Client: My target is the KOW domain-containing protein from Jimgerdemannia flammicorona.

Target sequence: MHGLKVRVIRHRRTVTPYKDGIHDKHKGQVLRVDNSRRTCCVQLLEGRLSVLKSISWDHLEPVQPRKYEKVKVIKGEFRGRLGELCWTNENDGLVRFMETSEYKFVNMVDLAKYLGNKM

Starting minibinder: DESFLIDIFLIIKSLKIKFPGVDKKKYNEASKEEFSDDDVNSALDYLLEYLKENNPELYEKFKNHPEETREIVKFLMALAKVIKEQKKKQ

A model of the two together, with the target as the first chain:
Amino acid sequence: MHGLKVRVIRHRRTVTPYKDGIHDKHKGQVLRVDNSRRTCCVQLLEGRLSVLKSISWDHLEPVQPRKYEKVKVIKGEFRGRLGELCWTNENDGLVRFMETSEYKFVNMVDLAKYLGNKM
Amino acid sequence: DESFLIDIFLIIKSLKIKFPGVDKKKYNEASKEEFSDDDVNSALDYLLEYLKENNPELYEKFKNHPEETREIVKFLMALAKVIKEQKKKQ
């Protein structure tokens, strides 16, 4: 999850808002991940622009990338790889992987917009 | 890198490549194949000659980025193989 662009959502299971919904639908960048607590530190890029020091993964959803944006594969065969989205349609994306310069098709639901600096 | 990403999009448009009919899983499998250096070099020469005559600006960009251009050629070769195989089954 580090470096991903995310949106604040109502809790996936309970549908309750995060902090009374004051950040609902606002987007941010994941700065740090706490795997044991399943929480993130998120820098909001919209709205109040605050830092959410510990927000549950269940209150976050990845932002879908657009053509020409940096991406990270979050599921499937190529999980963990960084790249660029070269072409896309409704269901599929053509990704050029940063480390190998290889081109592969990846399901769009397996991609997230990447804002980190490792590219 | 951003300009190079735009360049592959221009190649897709210039060659009128259409992905809706391509089996993308078969492409991903075919792209694992190691093409011979001779085949890749021949295809690269053909691509560069085509661009020199039909899009000189893009030719200069590709000529100056040989390693990335080879990956584009490998992509096109794998894509063409899958399209050809799909047509034989029809």

Consultant: Every structure and binding outcome here is predicted, and none is measured.

Client: Binder L5 rests against target Y68 and E84, while binder V73 has no steady contact. Is the L5A, V73A mutant worth synthesizing for tighter binding?

Consultant: Likely yes: predicted binding is far better, making it the reference, our best design so far. A5 fits against target Y68 and C86, and binder D1, S3 and I6 gain contacts. A smaller side chain probably lets helix 1 settle closer, though V73A may contribute.

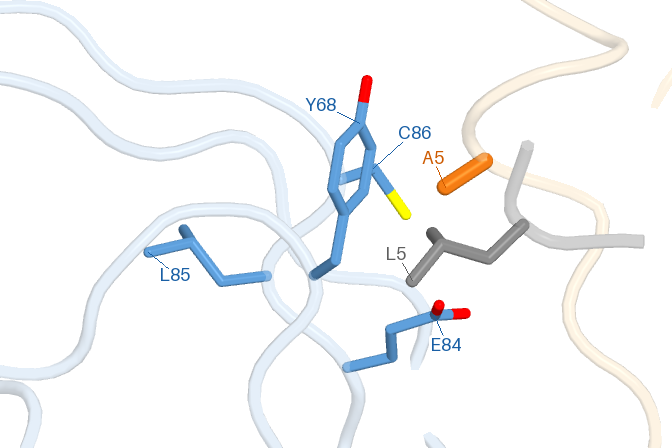
L5A beside target Y68, E84 and C86, with the old side chain gray, the new one orange and target residues blue. Throughout, dashed lines are the polar contacts of just the one model drawn; only those that persist from model to model count as bonds in the text.

Client: Binder I6 touches target Y68, F9 touches W87, and F19 touches W87, L94 and F105. Is I6K, F9N, F19L predicted to improve on the reference?

Consultant: Yes, a predicted improvement, so all three stay. K6 retains target Y68 and L19 only W87. N9 hydrogen-bonds to Y68, which may contribute to the gain.

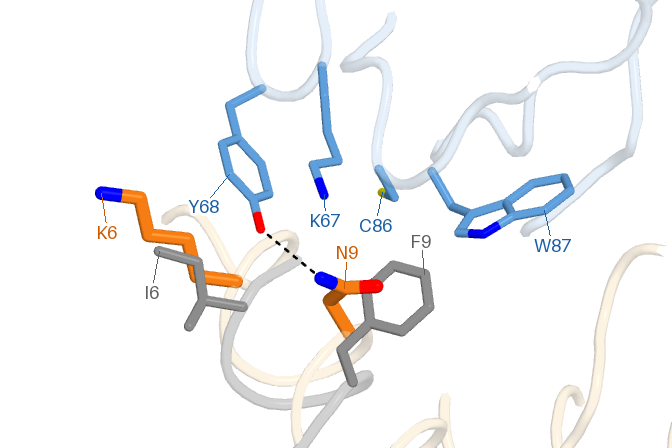
F9N and I6K near target Y68 and W87.

Client: N9 has that bond, and binder P20 touches target W87. Could N9W, P20W give a tighter hold?

Consultant: No, the modelled hold stays similar, and the reference stands. W9 covers target K67, Y68 and W87, and W20 meets N89. Added packing may just offset the lost bond.

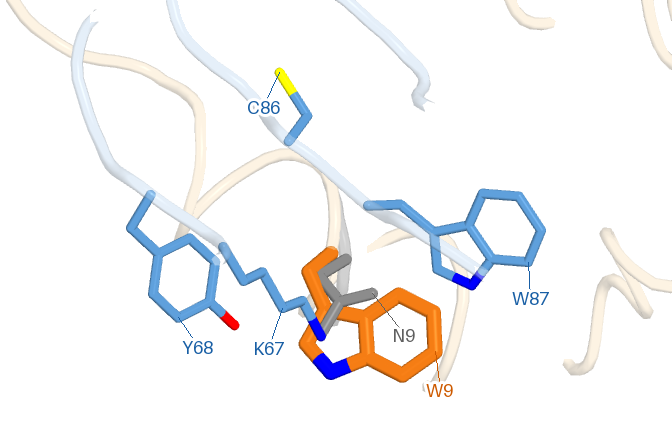
N9W near target K67, Y68 and W87.

Client: In helix 5, binder E68 bonds with target R96, S101 and Y103, I72 touches Y103, and F75 touches L94 and Y103. What would you anticipate from E68K, I72L, F75Y?

Consultant: A predicted decline. L72 and Y75 keep their partners, but K68 only grazes target R96 and S101. Charge reversal beside an arginine is a likely cost.

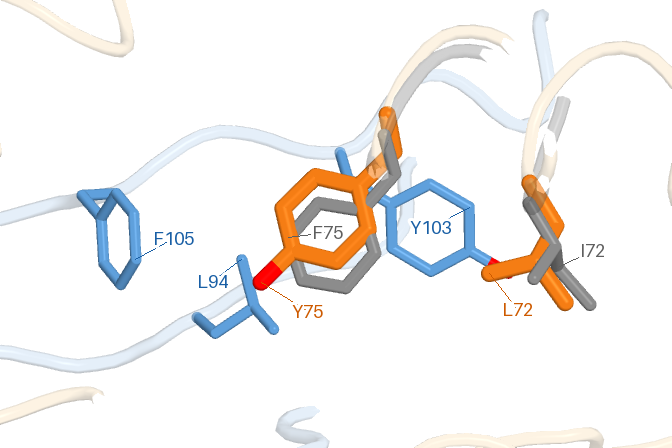
F75Y and I72L near target L94 and Y103.

Client: In helix 2, binder Y27 lies against target Y103 and F105, bonding to Y103's backbone, and K32 pairs with E77. Does Y27R, K32E weaken or strengthen the association?

Consultant: It is predicted to weaken it greatly. R27 and E32 form salt bridges with target D92 and K104 respectively, but these apparently cannot repay losing an aromatic ring and placing an acid beside E77.

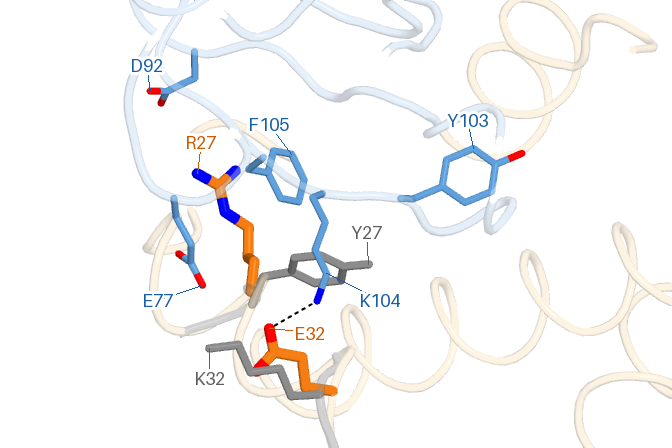
Y27R and K32E near target E77, D92, K104 and F105.

Client: Binder I8, like F75, touches target Y103, and S31 hydrogen-bonds to K104. Is I8H, S31E, F75L worth making?

Consultant: No, it is expected to bind far worse. H8 bonds to target Y103 and E31 pairs with K104, but E31 also crowds acidic E102, and L75 loses L94. Repulsion and thinner packing may outweigh the new bonds.

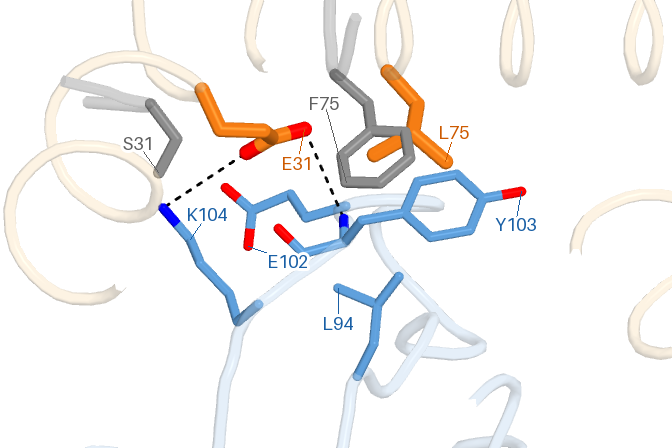
S31E and F75L near target L94, E102 and K104.

Client: Binder N9 and Y27 hydrogen-bond to target Y68 and Y103 respectively, while binder Y46 has no steady partner. Would N9F, Y27F, Y46K be an improvement?

Consultant: No, it is predicted to be roughly equal. F9 lies against target Y68 and W87, and F27 keeps F105. Aromatic packing may compensate for both lost bonds.

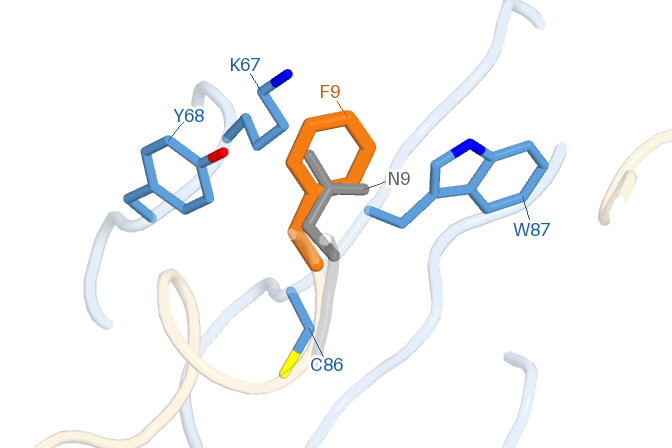
N9F near target Y68 and W87.

Client: Binder L10 makes no lasting contact, P20 touches target W87, and F75 spans L94 and Y103. Could L10E, P20D, F75N tighten the hold?

Consultant: No, the computed hold stays similar. D20 adds a hydrogen bond to target N89, while N75 keeps only Y103. Gain and loss may cancel, and the ring at 75 seems dispensable in this combination.

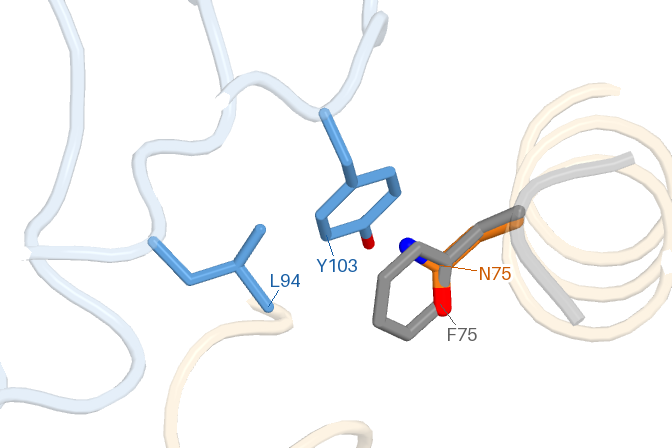
F75N near target L94 and Y103.

Client: Binder I8, P20 and E71 touch target Y103, W87 and S101 respectively. What do you expect from I8V, P20D, E71N?

Consultant: A predicted improvement, and this mutant becomes the reference. V8 and N71 keep their partners, and D20 trades target W87 for a bond to N89. The backbone of binder F4 and A5 bonds to target E84, but that also happens in mutants that fare worse, so the contacts don't fully explain the gain.

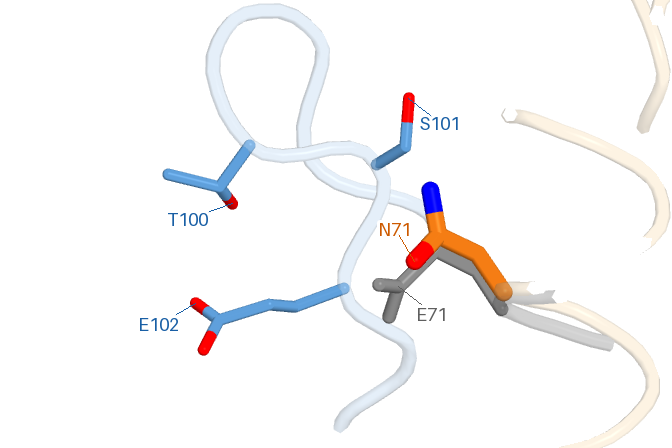
E71N near target T100, S101 and E102.

Client: Binder K13 sits near like-charged target K67, L19 touches W87 and F105, and E68 bonds with R96, S101 and Y103. Does K13V, L19F, E68V weaken or strengthen binding?

Consultant: It weakens predicted binding. V13 removes the repulsion and F19 adds target L94, but V68 loses all its partners. That again suggests the glutamate matters.

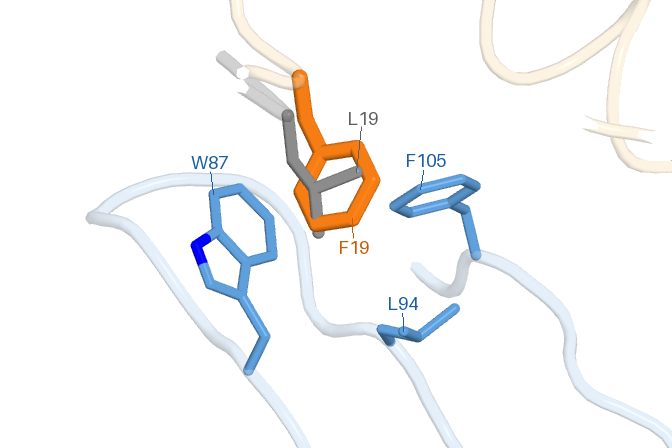
L19F near target W87, L94 and F105.

Client: Binder F4 contacts target E84 and R96, A5 nestles against Y68, E84 and C86, and V8 touches Y103. Is F4Y, A5F, V8Q worth synthesizing?

Consultant: No, it is predicted to bind worse. The binder shifts: Y4 disengages, F5 moves onto target R96, and Q8 bonds to R96 and Y103. Phenylalanine probably cannot fit where alanine sits.

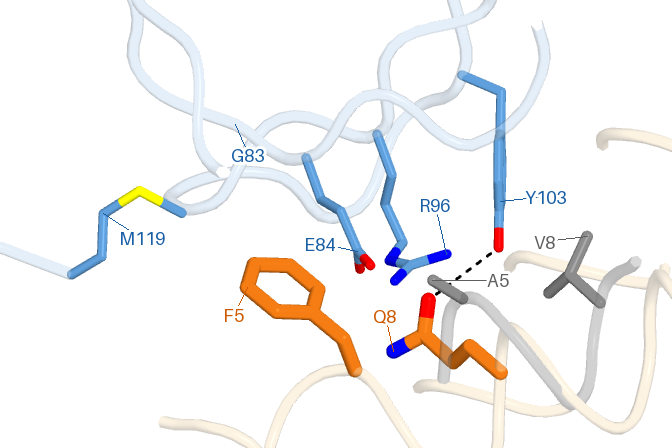
A5F and V8Q near target E84, R96 and Y103, with the old binder laid onto the new pose.

Client: Binder D1 has no steady partner, K24 lies along target W87, D92 and F105, and I72 touches Y103. Does D1N, K24R, I72V improve on the reference?

Consultant: No, the prediction is roughly equal. N1 brushes target M98, V72 keeps Y103, and R24 adds a salt bridge to D92, perhaps worth little in competition with water.

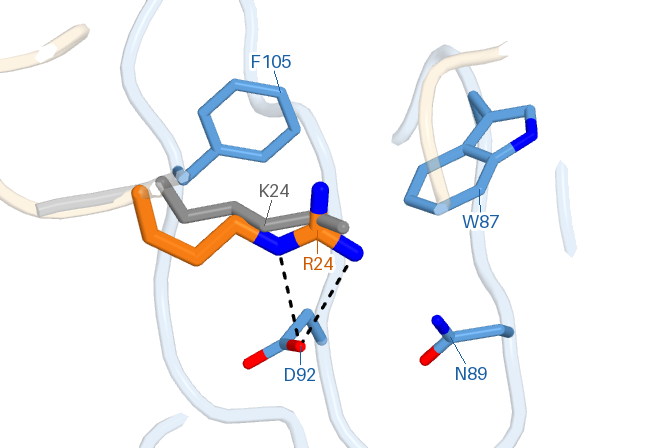
K24R near target W87, D92 and F105.

Client: Binder N28 touches target K104 and bonds to F105's backbone, with A5 against E84 and L19 on W87 and F105. Could A5Y, L19M, N28W hold tighter?

Consultant: No, the modelled hold is far looser. Y5 and M19 keep their packing, but binder residues 3 to 5 lose their bonds to target E84, and W28 abandons F105 for E77 and F78. Bulk probably disrupts both hydrogen-bonding sites.

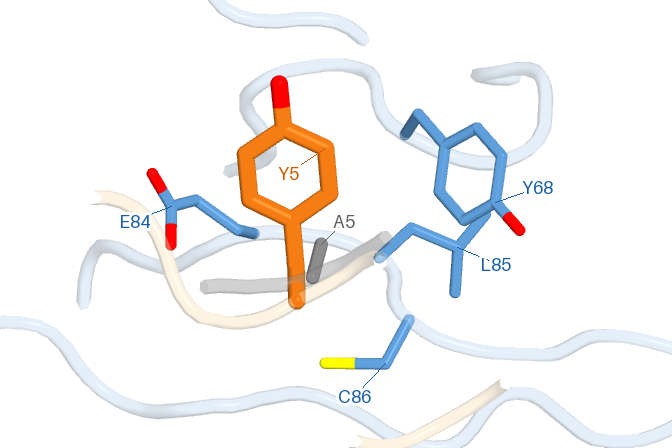
A5Y near target Y68, E84 and C86.

Client: Binder D20 bonds to target N89, and N28 to F105's backbone. What would you anticipate from D20N, N28Q?

Consultant: Essentially no change in predicted binding. Both bonds survive, suggesting that similar polar side chains can do the same jobs.

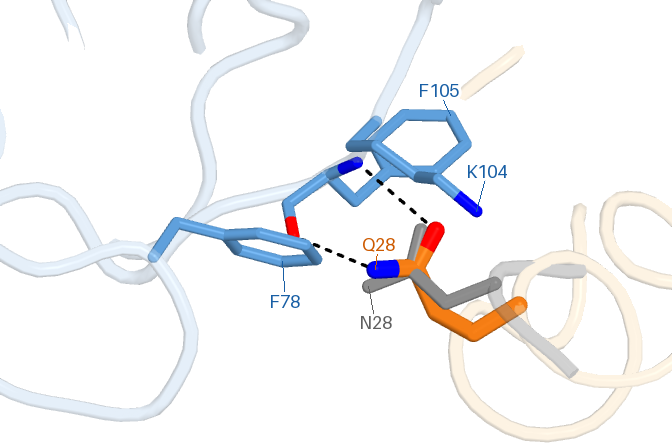
N28Q near target K104 and F105.

Client: Binder S3 and S31 bond to target E84 and K104 respectively, and F75 covers L94 and Y103. Does S3K, S31D, F75K weaken or strengthen the association?

Consultant: It weakens it sharply in the prediction. K3 loses the hydrogen bond to target E84, K75 leaves L94, and D31 pairs with K104 but sits near E102. As with S31E, repulsion may contribute.

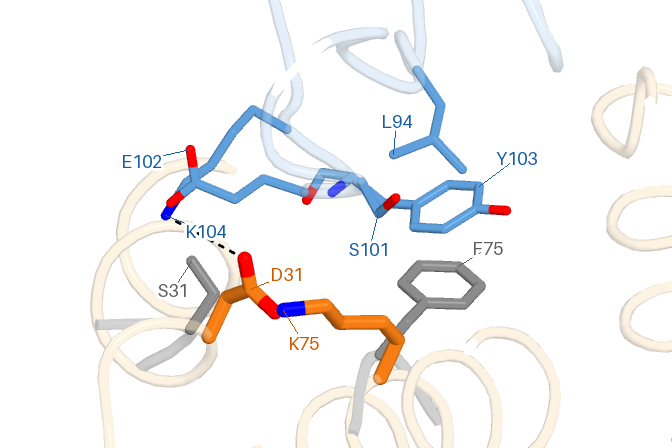
F75K and S31D near target L94, E102, Y103 and K104.

Client: Binder K6 touches target Y68, K32 pairs with E77, and F75 meets L94 and Y103. Is K6E, K32R, F75Y worth making?

Consultant: No, expected binding is worse. Those contacts persist, but R32 approaches positive target K104, and binder N9 loses a bond to target C86's backbone. Either could hurt.

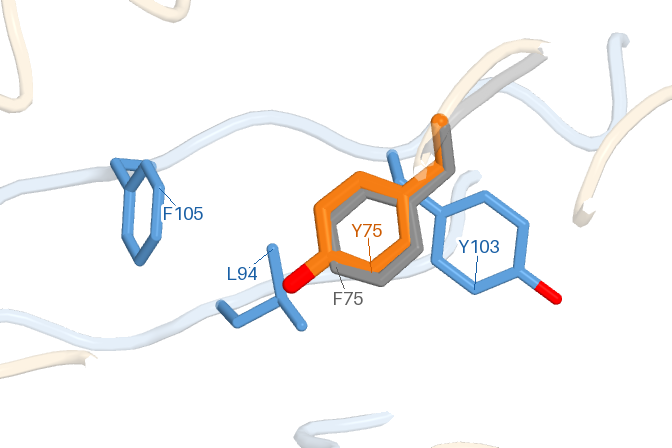
F75Y near target L94, Y103 and F105.

Client: Binder F4 and A5 bond through their backbone to target E84, and N9 bonds to Y68 and C86. Would F4E, A5D, N9Q be an improvement?

Consultant: No, a predicted step backward. All three new residues merely skim the target. Two acids near target E84 probably push this end of the binder away.

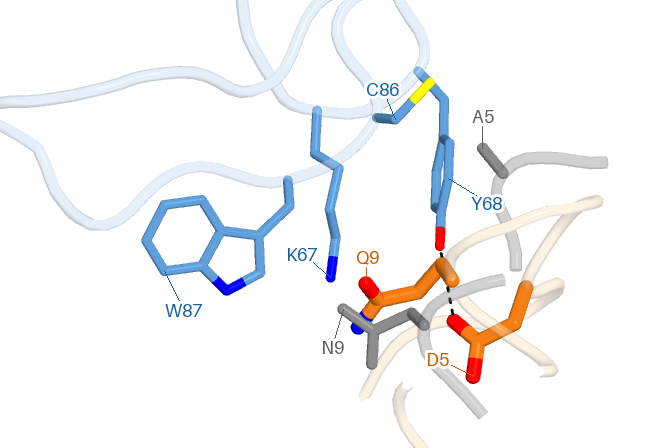
A5D and N9Q near target Y68, C86 and W87, with the old binder laid onto the new pose.

Client: Binder F4 also leans on target R96, and S31 bonds to K104. Could F4I, S31T give a tighter hold?

Consultant: No, the predicted hold stays similar. I4 and T31 preserve those contacts, probably because one remains hydrophobic and the other keeps a hydroxyl.

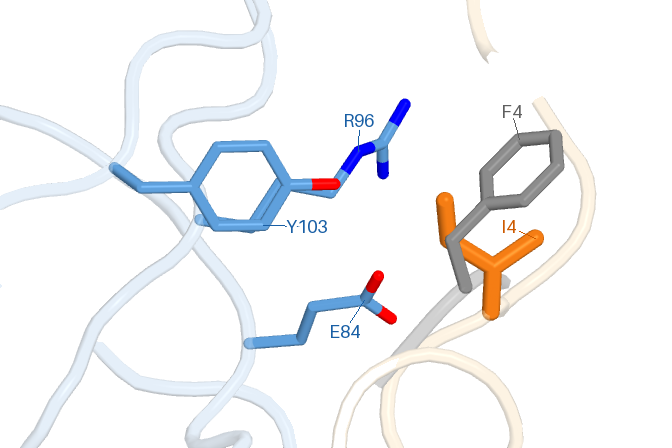
F4I near target E84 and R96.

Client: Which design is best overall?

Consultant: The reference carrying L5A, I6K, I8V, F9N, F19L, P20D, E71N and V73A, predicted to bind far better than the start.

Final sequence: DESFAKDVNLIIKSLKIKLDGVDKKKYNEASKEEFSDDDVNSALDYLLEYLKENNPELYEKFKNHPEETRNIAKFLMALAKVIKEQKKKQ

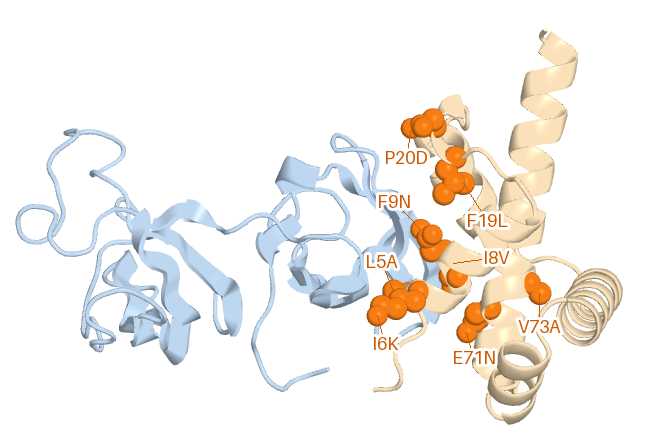
The final complex, with the target pale blue, the binder pale orange and side chains that differ from the start as orange spheres.

Client: What does this target want from a binder?

Consultant: The changes come in groups, so individual roles are inferred. Around helix 1, the predictions favor a small residue at 5, a hydrophobic one at 4, and hydrogen bonds from 3 to 5 to target E84. Position 9 can meet target Y68 with asparagine or an aromatic ring, and loop position 20 can reach target N89 with aspartate or asparagine.

In helix 2, they favor an aromatic at 27 and an amide at 28 against target F105, a small hydroxyl at 31 for K104, and lysine at 32 for E77. In helix 5, they favor glutamate at 68 facing target R96 and hydrophobic packing from 72 and 75 on Y103, though asparagine at 75 is tolerated in one mutant.

They disfavor bulk at binder position 5, tryptophan at 28, acids at 4, 5, 31 or 32, and giving up the glutamate at 68.